The target is a DUF3800 domain-containing protein from the Terrabacteria group.

Target sequence: MSSGQDEDSVSQPDRSVLEQEMVRTAFQKKAVSRLPATDVLDLAIAFFTDRGYRAGKTGRPNQIFVMGGREGGLPRVTGEVAARADVGRPGVTLVTLDSFGERLGPAMEAFYQELRNRRKQAR

Starting minibinder: MKKIKKEVYLKSIGKPVEVEITIEGNEIVIDIEVDVPEITEEIQKDVKEVVEEIIKELLKEYPNIFQVLVMVVNKGKNYFMLKFTPFELKKLQ

Modelled complex:
């Protein structure tokens, strides 16, 4: 609603503004985990639900979605946790974290650190 | 913000279920309440088909929707989610 948008009655961001905000607030990381893929996804659901997000399964076996609230008047922010089993060798799960949103990004970072901490403790 | 509440028949459950559609800005949130022992794969498929038809009709009135988020709530808990991206919404138009 700031520069470039000067509406006097009804206004909503055009698509390019939404896309710019998504890029600015994007979070993308990959992690390696020794947890089974299903355990990673269950952990993610619990982790984000505990932090006030909606999180759930999608009907695809290797992913979950995270849904947040509106941030800065934009559409609700979303994220994805995908887990792929046995990448490179048995027992290695590749976890892909992807989201947009100023608050969801740090929450995704916190989940990444949780996975990393668990990996350090599982020796 | 516009809210639409209605009942929609789900063949996998054999009865109408409550659906709440919230339209705000460039987004739609569809909340579906069910009361079943579990959300089976058959129910998930049925929900997706029903929701796609609902979205097709909504896009006629709201063509600039950026995303649609679907939440199936069973007995007050979240169990199943769908997201329709701009790309997927274009396919429904």
């Amino acid at each position: 609603m700031s520069s470039g948008q000067d509406e006097d009655s009804v206004s909503q961001p055009d698509r390019s503004v939404l896309e710019q905000e998504m890029v600015r607030t994007a979070f993308q990381k990959k992690a390696v985990s020794r947890l089974p893929a299903t355990d990673v996804l269950d952990l993610a659901i619990a982790f984000f639900t505990d932090r006030g997000y909606r999180a759930g399964k999608t009907g695809r076996p290797n992913q979950i979605f995270v849904m947040g609230g509106r941030e800065g008047g934009l559409p609700r922010v979303t994220g994805e946790v995908a887990a792929r089993a046995d990448v490179g060798r048995p027992g290695v799960t590749l976890v892909t974290l992807d989201s947009f949103g100023e608050r969801l990004g740090p929450a995704m970072e916190a989940f990444y650190q949780e996975l990393r901490n668990r990996r350090k403790q599982a020796r | 913000m516009k809210k639409i509440k209605k009942e929609v028949y789900l063949k996998s459950i054999g009865k109408p279920v409550e659906v709440e559609i919230t339209i705000e800005g460039n987004e739609i949130v569809i909340d579906i309440e069910v009361d079943v022992p579990e959300i089976t794969e058959e129910i998930q498929k049925d929900v997706k088909e029903v929701v796609e038809e609902i979205i097709k009709e909504l896009l006629k009135e709201y063509p600039n929707i950026f995303q649609v988020l679907v939440m199936v709530v069973n007995k007050g808990k979240n169990y199943f989610m769908l997201k329709f991206t701009p790309f997927e919404l274009k396919k429904l138009q």

Nothing here is measured experimentally; all structures and binding effects are computed predictions.

## Trial 1: Glu24 and Glu27

The binder swaps are Glu24 to His and Glu27 to Leu. Both glutamates form salt bridges with target Arg70, and Glu27 also pairs with target Arg76. The predicted effect is strongly negative. The model finds no reliable binding arrangement, probably because both arginines lose acidic partners.

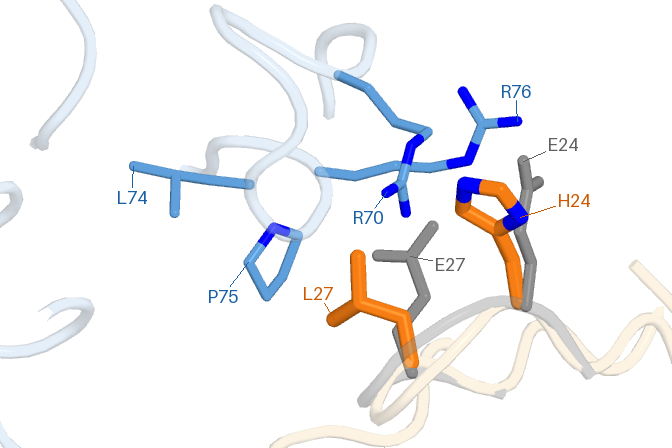
Glu24 to His and Glu27 to Leu, overlaid on the earlier pose near target Arg70 and Arg76 (old side chains gray, new orange, target blue). Throughout, dashed lines are the polar contacts of just the one model drawn; the description keeps to bonds found in a majority of the models.

## Trial 2: Glu24 and Phe66

Glu24 to Asp shortens a partner of target Arg70, while Phe66 to Glu replaces a ring resting on target Leu18, Met22 and Pro75. This is predicted to be harmful. The binder's placement becomes uncertain, and a charge on that greasy patch is a plausible cause.

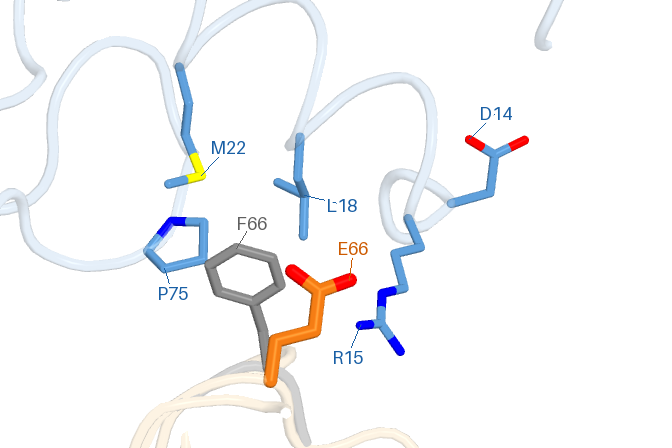
Phe66 to Glu, overlaid on the earlier pose near target Leu18, Met22 and Pro75.

## Trial 3: Gln67 and Met81

Here the swaps are Gln67 to Arg and Met81 to Phe. Gln67 touches target Pro75 and hydrogen-bonds to the Arg76 backbone; Met81 covers target Arg54, Ala55, Gly56 and Met67. The variant is far superior by the score and becomes the reference.

Arg67 keeps the backbone bond, adds a hydrogen bond to target Thr78 and reaches target Phe100. Phe81 retains the methionine's contacts and adds target Phe65. Binder Lys83 trades its bond to target Thr78 for a salt bridge with target Glu80, while the bridges to target Arg54 and Arg76 disappear. Longer reach and a broad ring over the small alanine and glycine may both help, but their contributions cannot be separated.

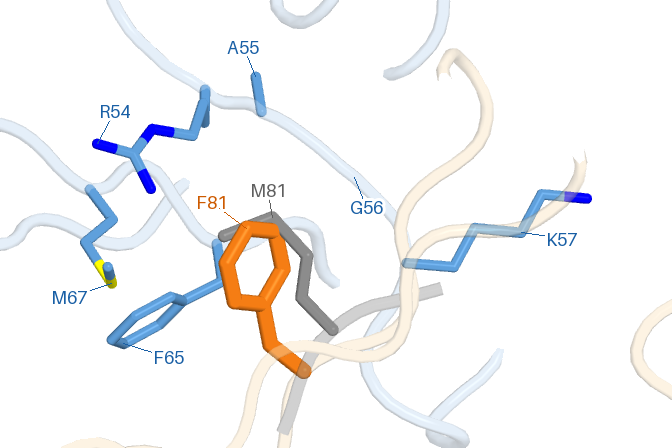
Met81 to Phe, with target Arg54 through Lys57, Phe65 and Met67.

## Trial 4: Gly25 and Phe80

Gly25 to Glu alters a loop residue with no lasting target contact, and Phe80 to Tyr alters a ring lying on target Thr58. The pair is predicted to be harmless, with no real gain, so the reference stands. Glu25 stays clear of the target, and Tyr80 touches target Thr58 and Gly59, apparently doing the same job as phenylalanine.

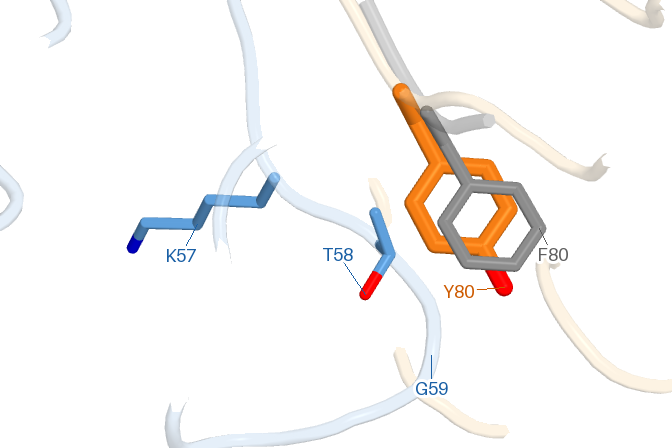
Phe80 to Tyr, beside target Lys57, Thr58 and Gly59.

## Trial 5: Gln44 and Phe80

Gln44 to Met changes a helix residue that grazes target Gly59, and Phe80 to Glu replaces the ring on target Thr58. By the score, the result is far inferior. Met44 makes no consistent contact, and Glu80 lies against target Lys57 without forming a salt bridge. Losing the ring is the likelier cost.

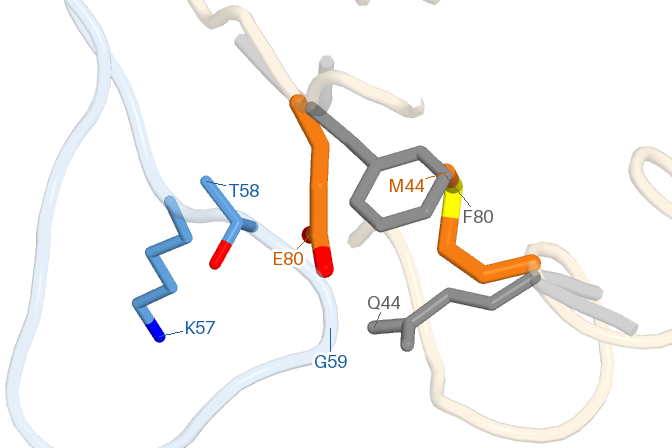
Phe80 to Glu and Gln44 to Met, near target Lys57, Thr58 and Gly59.

## Trial 6: Glu27 and Phe66

This trial combines Glu27 to Met with Phe66 to His. Glu27 pairs with target Arg70 and bonds to the Arg76 backbone; Phe66 covers target Leu18, Met22 and Pro75. The predicted effect is very negative. The binder moves, Met27 only brushes the target and His66 loses contact, suggesting that charge and hydrophobicity are now in the wrong places.

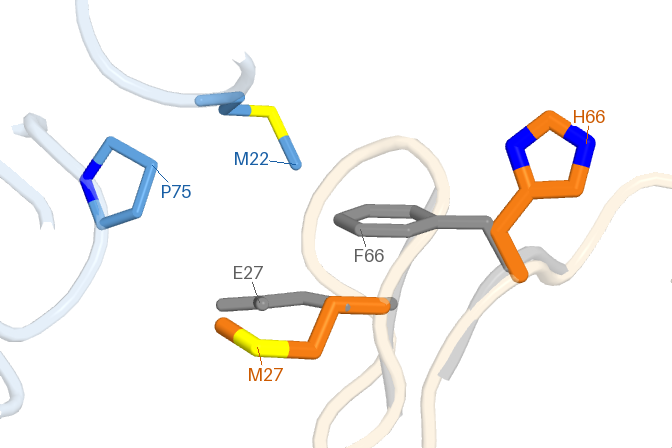
Glu27 to Met and Phe66 to His near target Met22 and Pro75, with the old binder overlaid on the new pose.

## Trial 7: Arg67 and Phe80

Arg67 to Glu reverses the charge of the residue contacting target Arg76, Thr78 and Phe100, and Phe80 to Gln removes the ring on target Thr58. Together they are predicted to be very harmful. Both new residues make only glancing contact, and in the altered pose binder Tyr79 loses its backbone bond to target Lys57. Weakening two separate anchors probably lets the binder slip.

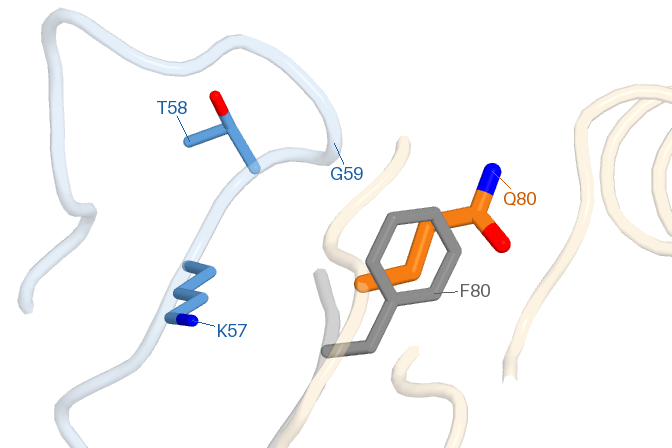
Phe80 to Gln, beside target Lys57, Thr58 and Gly59.

## Trial 8: Glu33 and Phe80

Glu33 to Thr, at a position that does not engage the target, accompanies Phe80 to Tyr on target Thr58. The predicted effect is about neutral, and neither swap is kept. Thr33 also stays out of contact, while Tyr80 again covers target Thr58 and Gly59. Either ring seems acceptable.

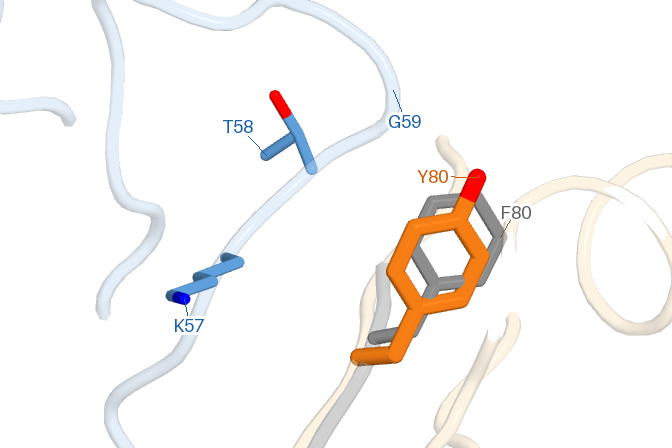
Phe80 to Tyr, with target Lys57, Thr58 and Gly59.

## Trial 9: Asn26 and Met71

The swaps are Asn26 to Glu and Met71 to Ala. Asn26 skims target Arg15 and Leu18, while Met71 presses against target Arg54 and Met67. The combination is predicted to be helpful and becomes the new reference.

Glu26 settles on target Leu18, and Ala71 just grazes target Arg54. Binder Val29 now reaches target Met67 and binder Asp31 regains its salt bridge with target Arg54, though binder Phe66 leaves target Pro75. Trimming the methionine may let its neighbours approach, but neither swap is tested alone.

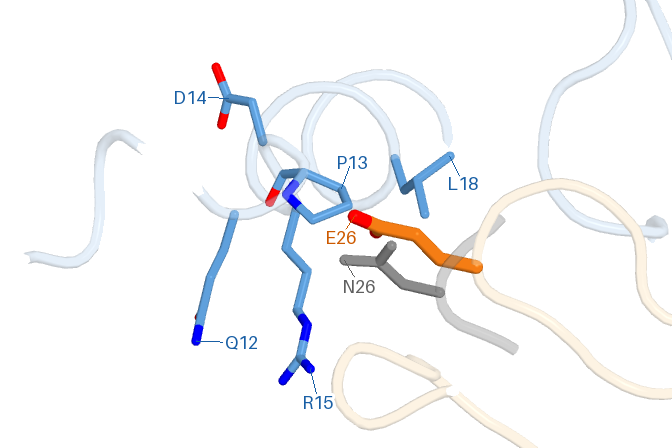
Asn26 to Glu, near target Gln12, Arg15 and Leu18.

## Trial 10: Arg67 and Ala71

Arg67 to Gln restores the starting residue where arginine contacts target Arg76, Thr78 and Phe100. Ala71 to Trp adds bulk where alanine skims target Arg54. The variant is inferior by the score. Trp71 touches target Arg54, Ala55, Phe65 and Met67, but the binder repositions, Gln67 loses the hydrogen bonds, and binder Tyr79 detaches from target Lys57. The extra packing apparently fails to make up for those losses.

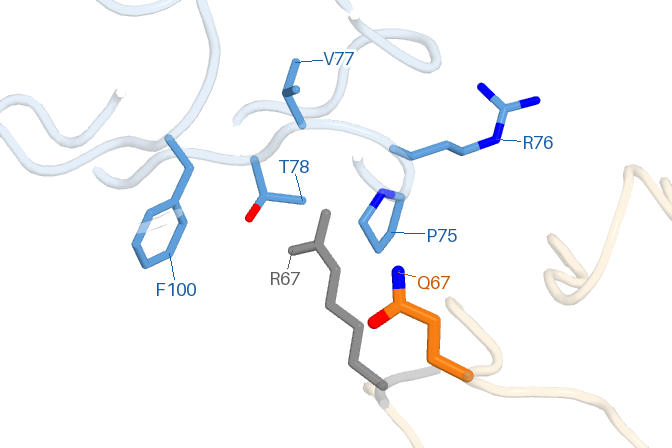
Arg67 to Gln, near target Arg76, Thr78 and Phe100.

## Trial 11: Glu24 and Phe80

Glu24 to Thr removes an acid paired with target Arg70, and Phe80 to Leu replaces the ring on target Thr58 and Gly59. The predicted effect is negative. Thr24 falls out of contact, binder Glu27 also releases target Arg70, and Leu80 keeps only target Thr58. The lost salt bridges and the smaller side chain could both contribute.

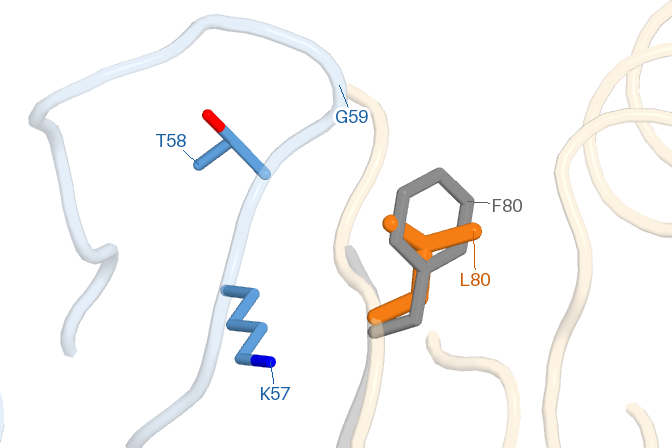
Phe80 to Leu, beside target Lys57, Thr58 and Gly59.

## Trial 12: Glu27 and Lys83

Glu27 to His changes a partner of target Arg70, Pro75 and Arg76. Lys83 to Ala truncates a side chain that lies on target Phe65 and pairs with target Glu80. This is predicted to be highly harmful. Neither replacement holds a contact, and as the binder shifts, its Glu24 leaves target Arg70 too. Breaking charge pairs at two sites is the likely reason.

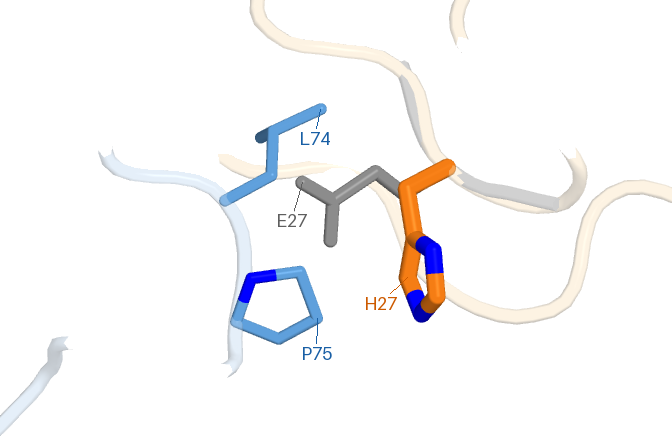
Glu27 to His near target Leu74 and Pro75, with the old binder overlaid on the new pose.

## Trial 13: Glu27 and Phe80

Glu27 to Arg flips the charge facing target Arg70, while Phe80 to Met replaces the ring on target Thr58 and Gly59. The score rates this far inferior. Arg27 keeps only the bond to the target Arg76 backbone, and Met80 touches target Lys57 and Thr58. The binder slides, its Glu24 switching from target Arg70 to Arg76, plausibly because of repulsion among the arginines.

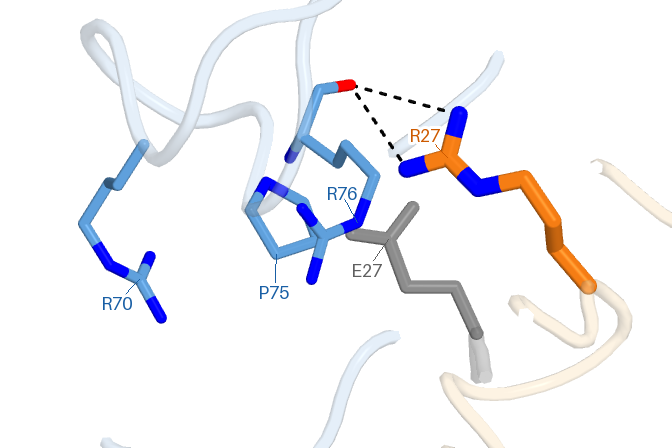
Glu27 to Arg, near target Arg70, Pro75 and Arg76.

## Trial 14: Glu24 and Phe81

Glu24 to Asp, facing target Arg70, comes with Phe81 to Asn, where the ring spans target Arg54 through Gly56, Phe65 and Met67. The predicted effect is strongly negative. Asp24 preserves its salt bridge, although binder Glu27 loses its own. Asn81 retains just target Phe65 and the backbone bond to target Lys57, making lost hydrophobic coverage the leading suspect.

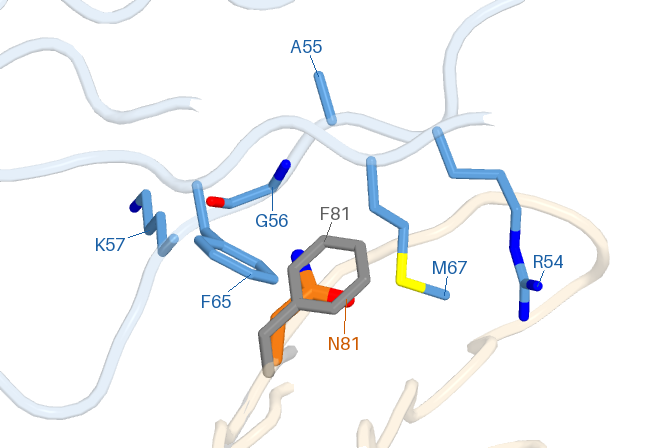
Phe81 to Asn, with target Arg54 through Lys57, Phe65 and Met67.

## Trial 15: Glu27 and Phe81

Glu27 to Asp shortens a partner of target Arg70, and Phe81 to Val shrinks the residue over target Gly56, Phe65 and Met67. These swaps are predicted to be very harmful. No dependable pose emerges, so conserving charge and hydrophobicity seems insufficient when reach is lost.

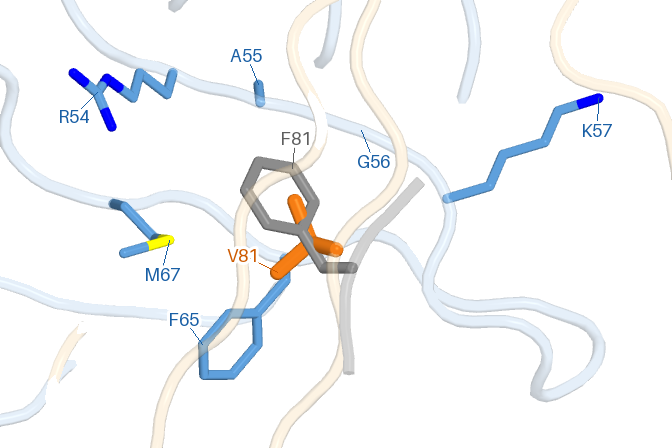
Phe81 to Val, overlaid on the earlier pose near target Gly56, Phe65 and Met67.

## Trial 16: Ala71 and Gln93

Ala71 to Gly deletes a methyl that grazes target Arg54, and Gln93 to Tyr changes the binder's last residue, which has no stable target contact. The design is far inferior by the score. Neither new residue engages the target, yet binder Glu27 and Val29 lose contacts. Local packing does not explain so large a drop; glycine may loosen the binder's strand.

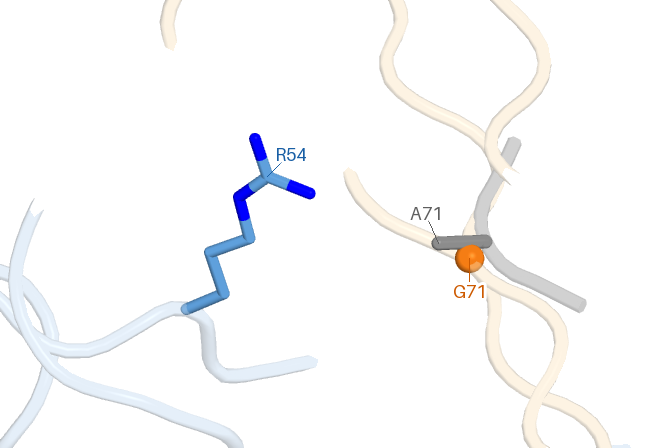
Ala71 to Gly, beside target Arg54.

## Trial 17: Phe66 and Tyr79

Phe66 to Thr replaces the ring on target Arg15, Leu18 and Met22. Tyr79 to Phe removes the hydroxyl from a residue that rests on target Arg54 and bonds through its backbone to target Lys57. The pair is predicted to be harmful. Phe79 keeps both interactions, whereas Thr66 merely brushes target Leu18, which points to position 66.

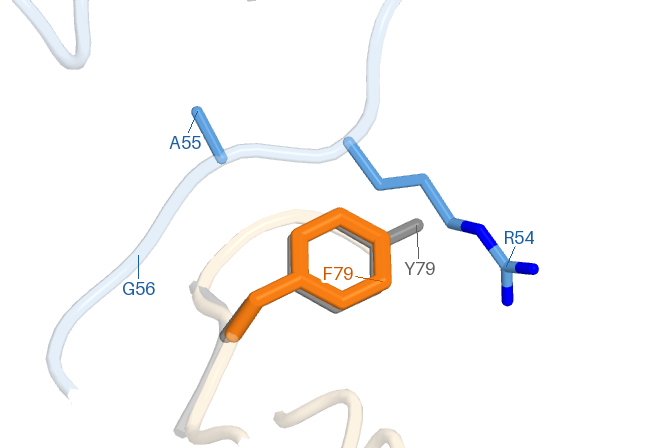
Tyr79 to Phe, near target Arg54, Ala55 and Gly56.

## Trial 18: Phe66 and Arg67

Phe66 to Glu and Arg67 to Glu replace neighbours that contact the target's Leu18 helix and its Arg76, Thr78 and Phe100, respectively. The predicted effect is negative. Glu66 only skims target Arg15, Glu67 loses contact, and binder Lys83 parts from target Glu80. Acids appear unable to replace either the ring's packing or the arginine's bonding.

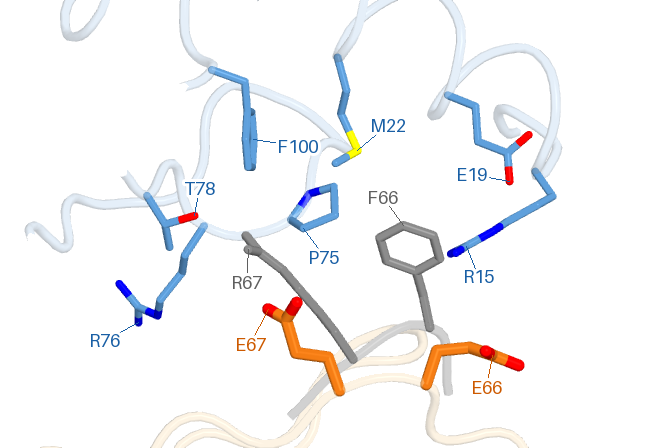
Phe66 to Glu and Arg67 to Glu, near target Arg15, Met22, Arg76, Thr78 and Phe100.

## Trial 19: Leu69 and Gln93

Leu69 to Ala trims a residue lying on target Met67 and Arg76, and Gln93 to Trp enlarges the free terminal residue. By the score, this is much inferior. Trp93 stays off the target, while Ala69 touches target Phe65 and Met67 in a displaced pose where binder Glu24 and Glu27 both lose target Arg70. Leucine's bulk probably helps keep the binder in register.

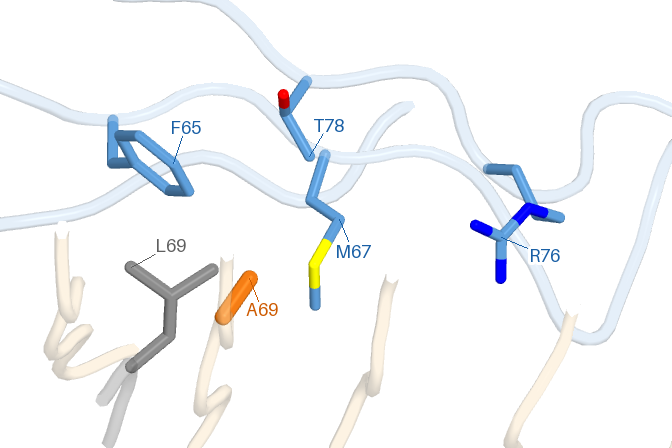
Leu69 to Ala, near target Phe65, Met67, Arg76 and Thr78.

## What this target wants

The best design is the reference from trial 9, carrying Asn26 to Glu, Gln67 to Arg, Met71 to Ala and Met81 to Phe. It is far superior to the start by the score, with a confidently predicted interface.

Final sequence: MKKIKKEVYLKSIGKPVEVEITIEGEEIVIDIEVDVPEITEEIQKDVKEVVEEIIKELLKEYPNIFRVLVAVVNKGKNYFFLKFTPFELKKLQ

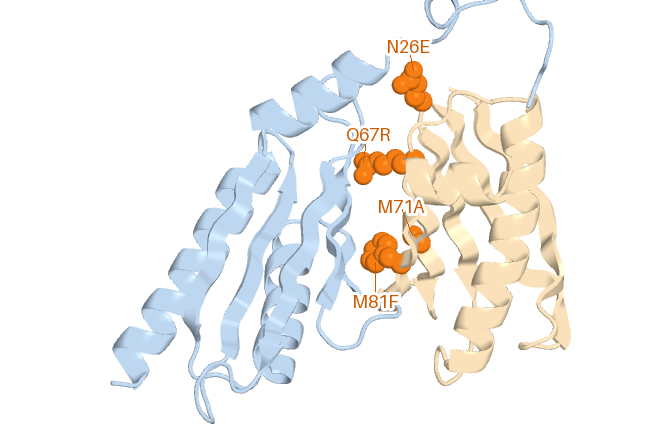
The final complex, with the target pale blue, the binder pale orange and changed side chains as orange spheres.

Because the swaps come in pairs, each position's role is inferred. The predictions favor a hydrophobic centre, with binder Phe81 over target Gly56, Phe65 and Met67, and binder Leu69 and Val29 also on that methionine. They favor Ala at binder position 71, alongside Glu26 on target Leu18. Rings suit the edges: binder Phe66 against target Leu18 and Met22, and Phe or Tyr at binder position 80 against target Thr58 and Gly59. The backbones of binder residues 79 and 81 bond to target Lys57.

Around this centre, the predictions favor matched polar partners: binder Glu24 and Glu27 for target Arg70, binder Asp31 for target Arg54, binder Lys83 for target Glu80, and binder Arg67 reaching the target's Arg76 backbone, Thr78 and Phe100.

They disfavor replacing or shortening binder Glu27, removing the charge at 24, putting an acid at 67, giving up the rings at 66, 80 or 81, and shrinking Leu69. Designs with Gly or Trp at 71 also fare worse.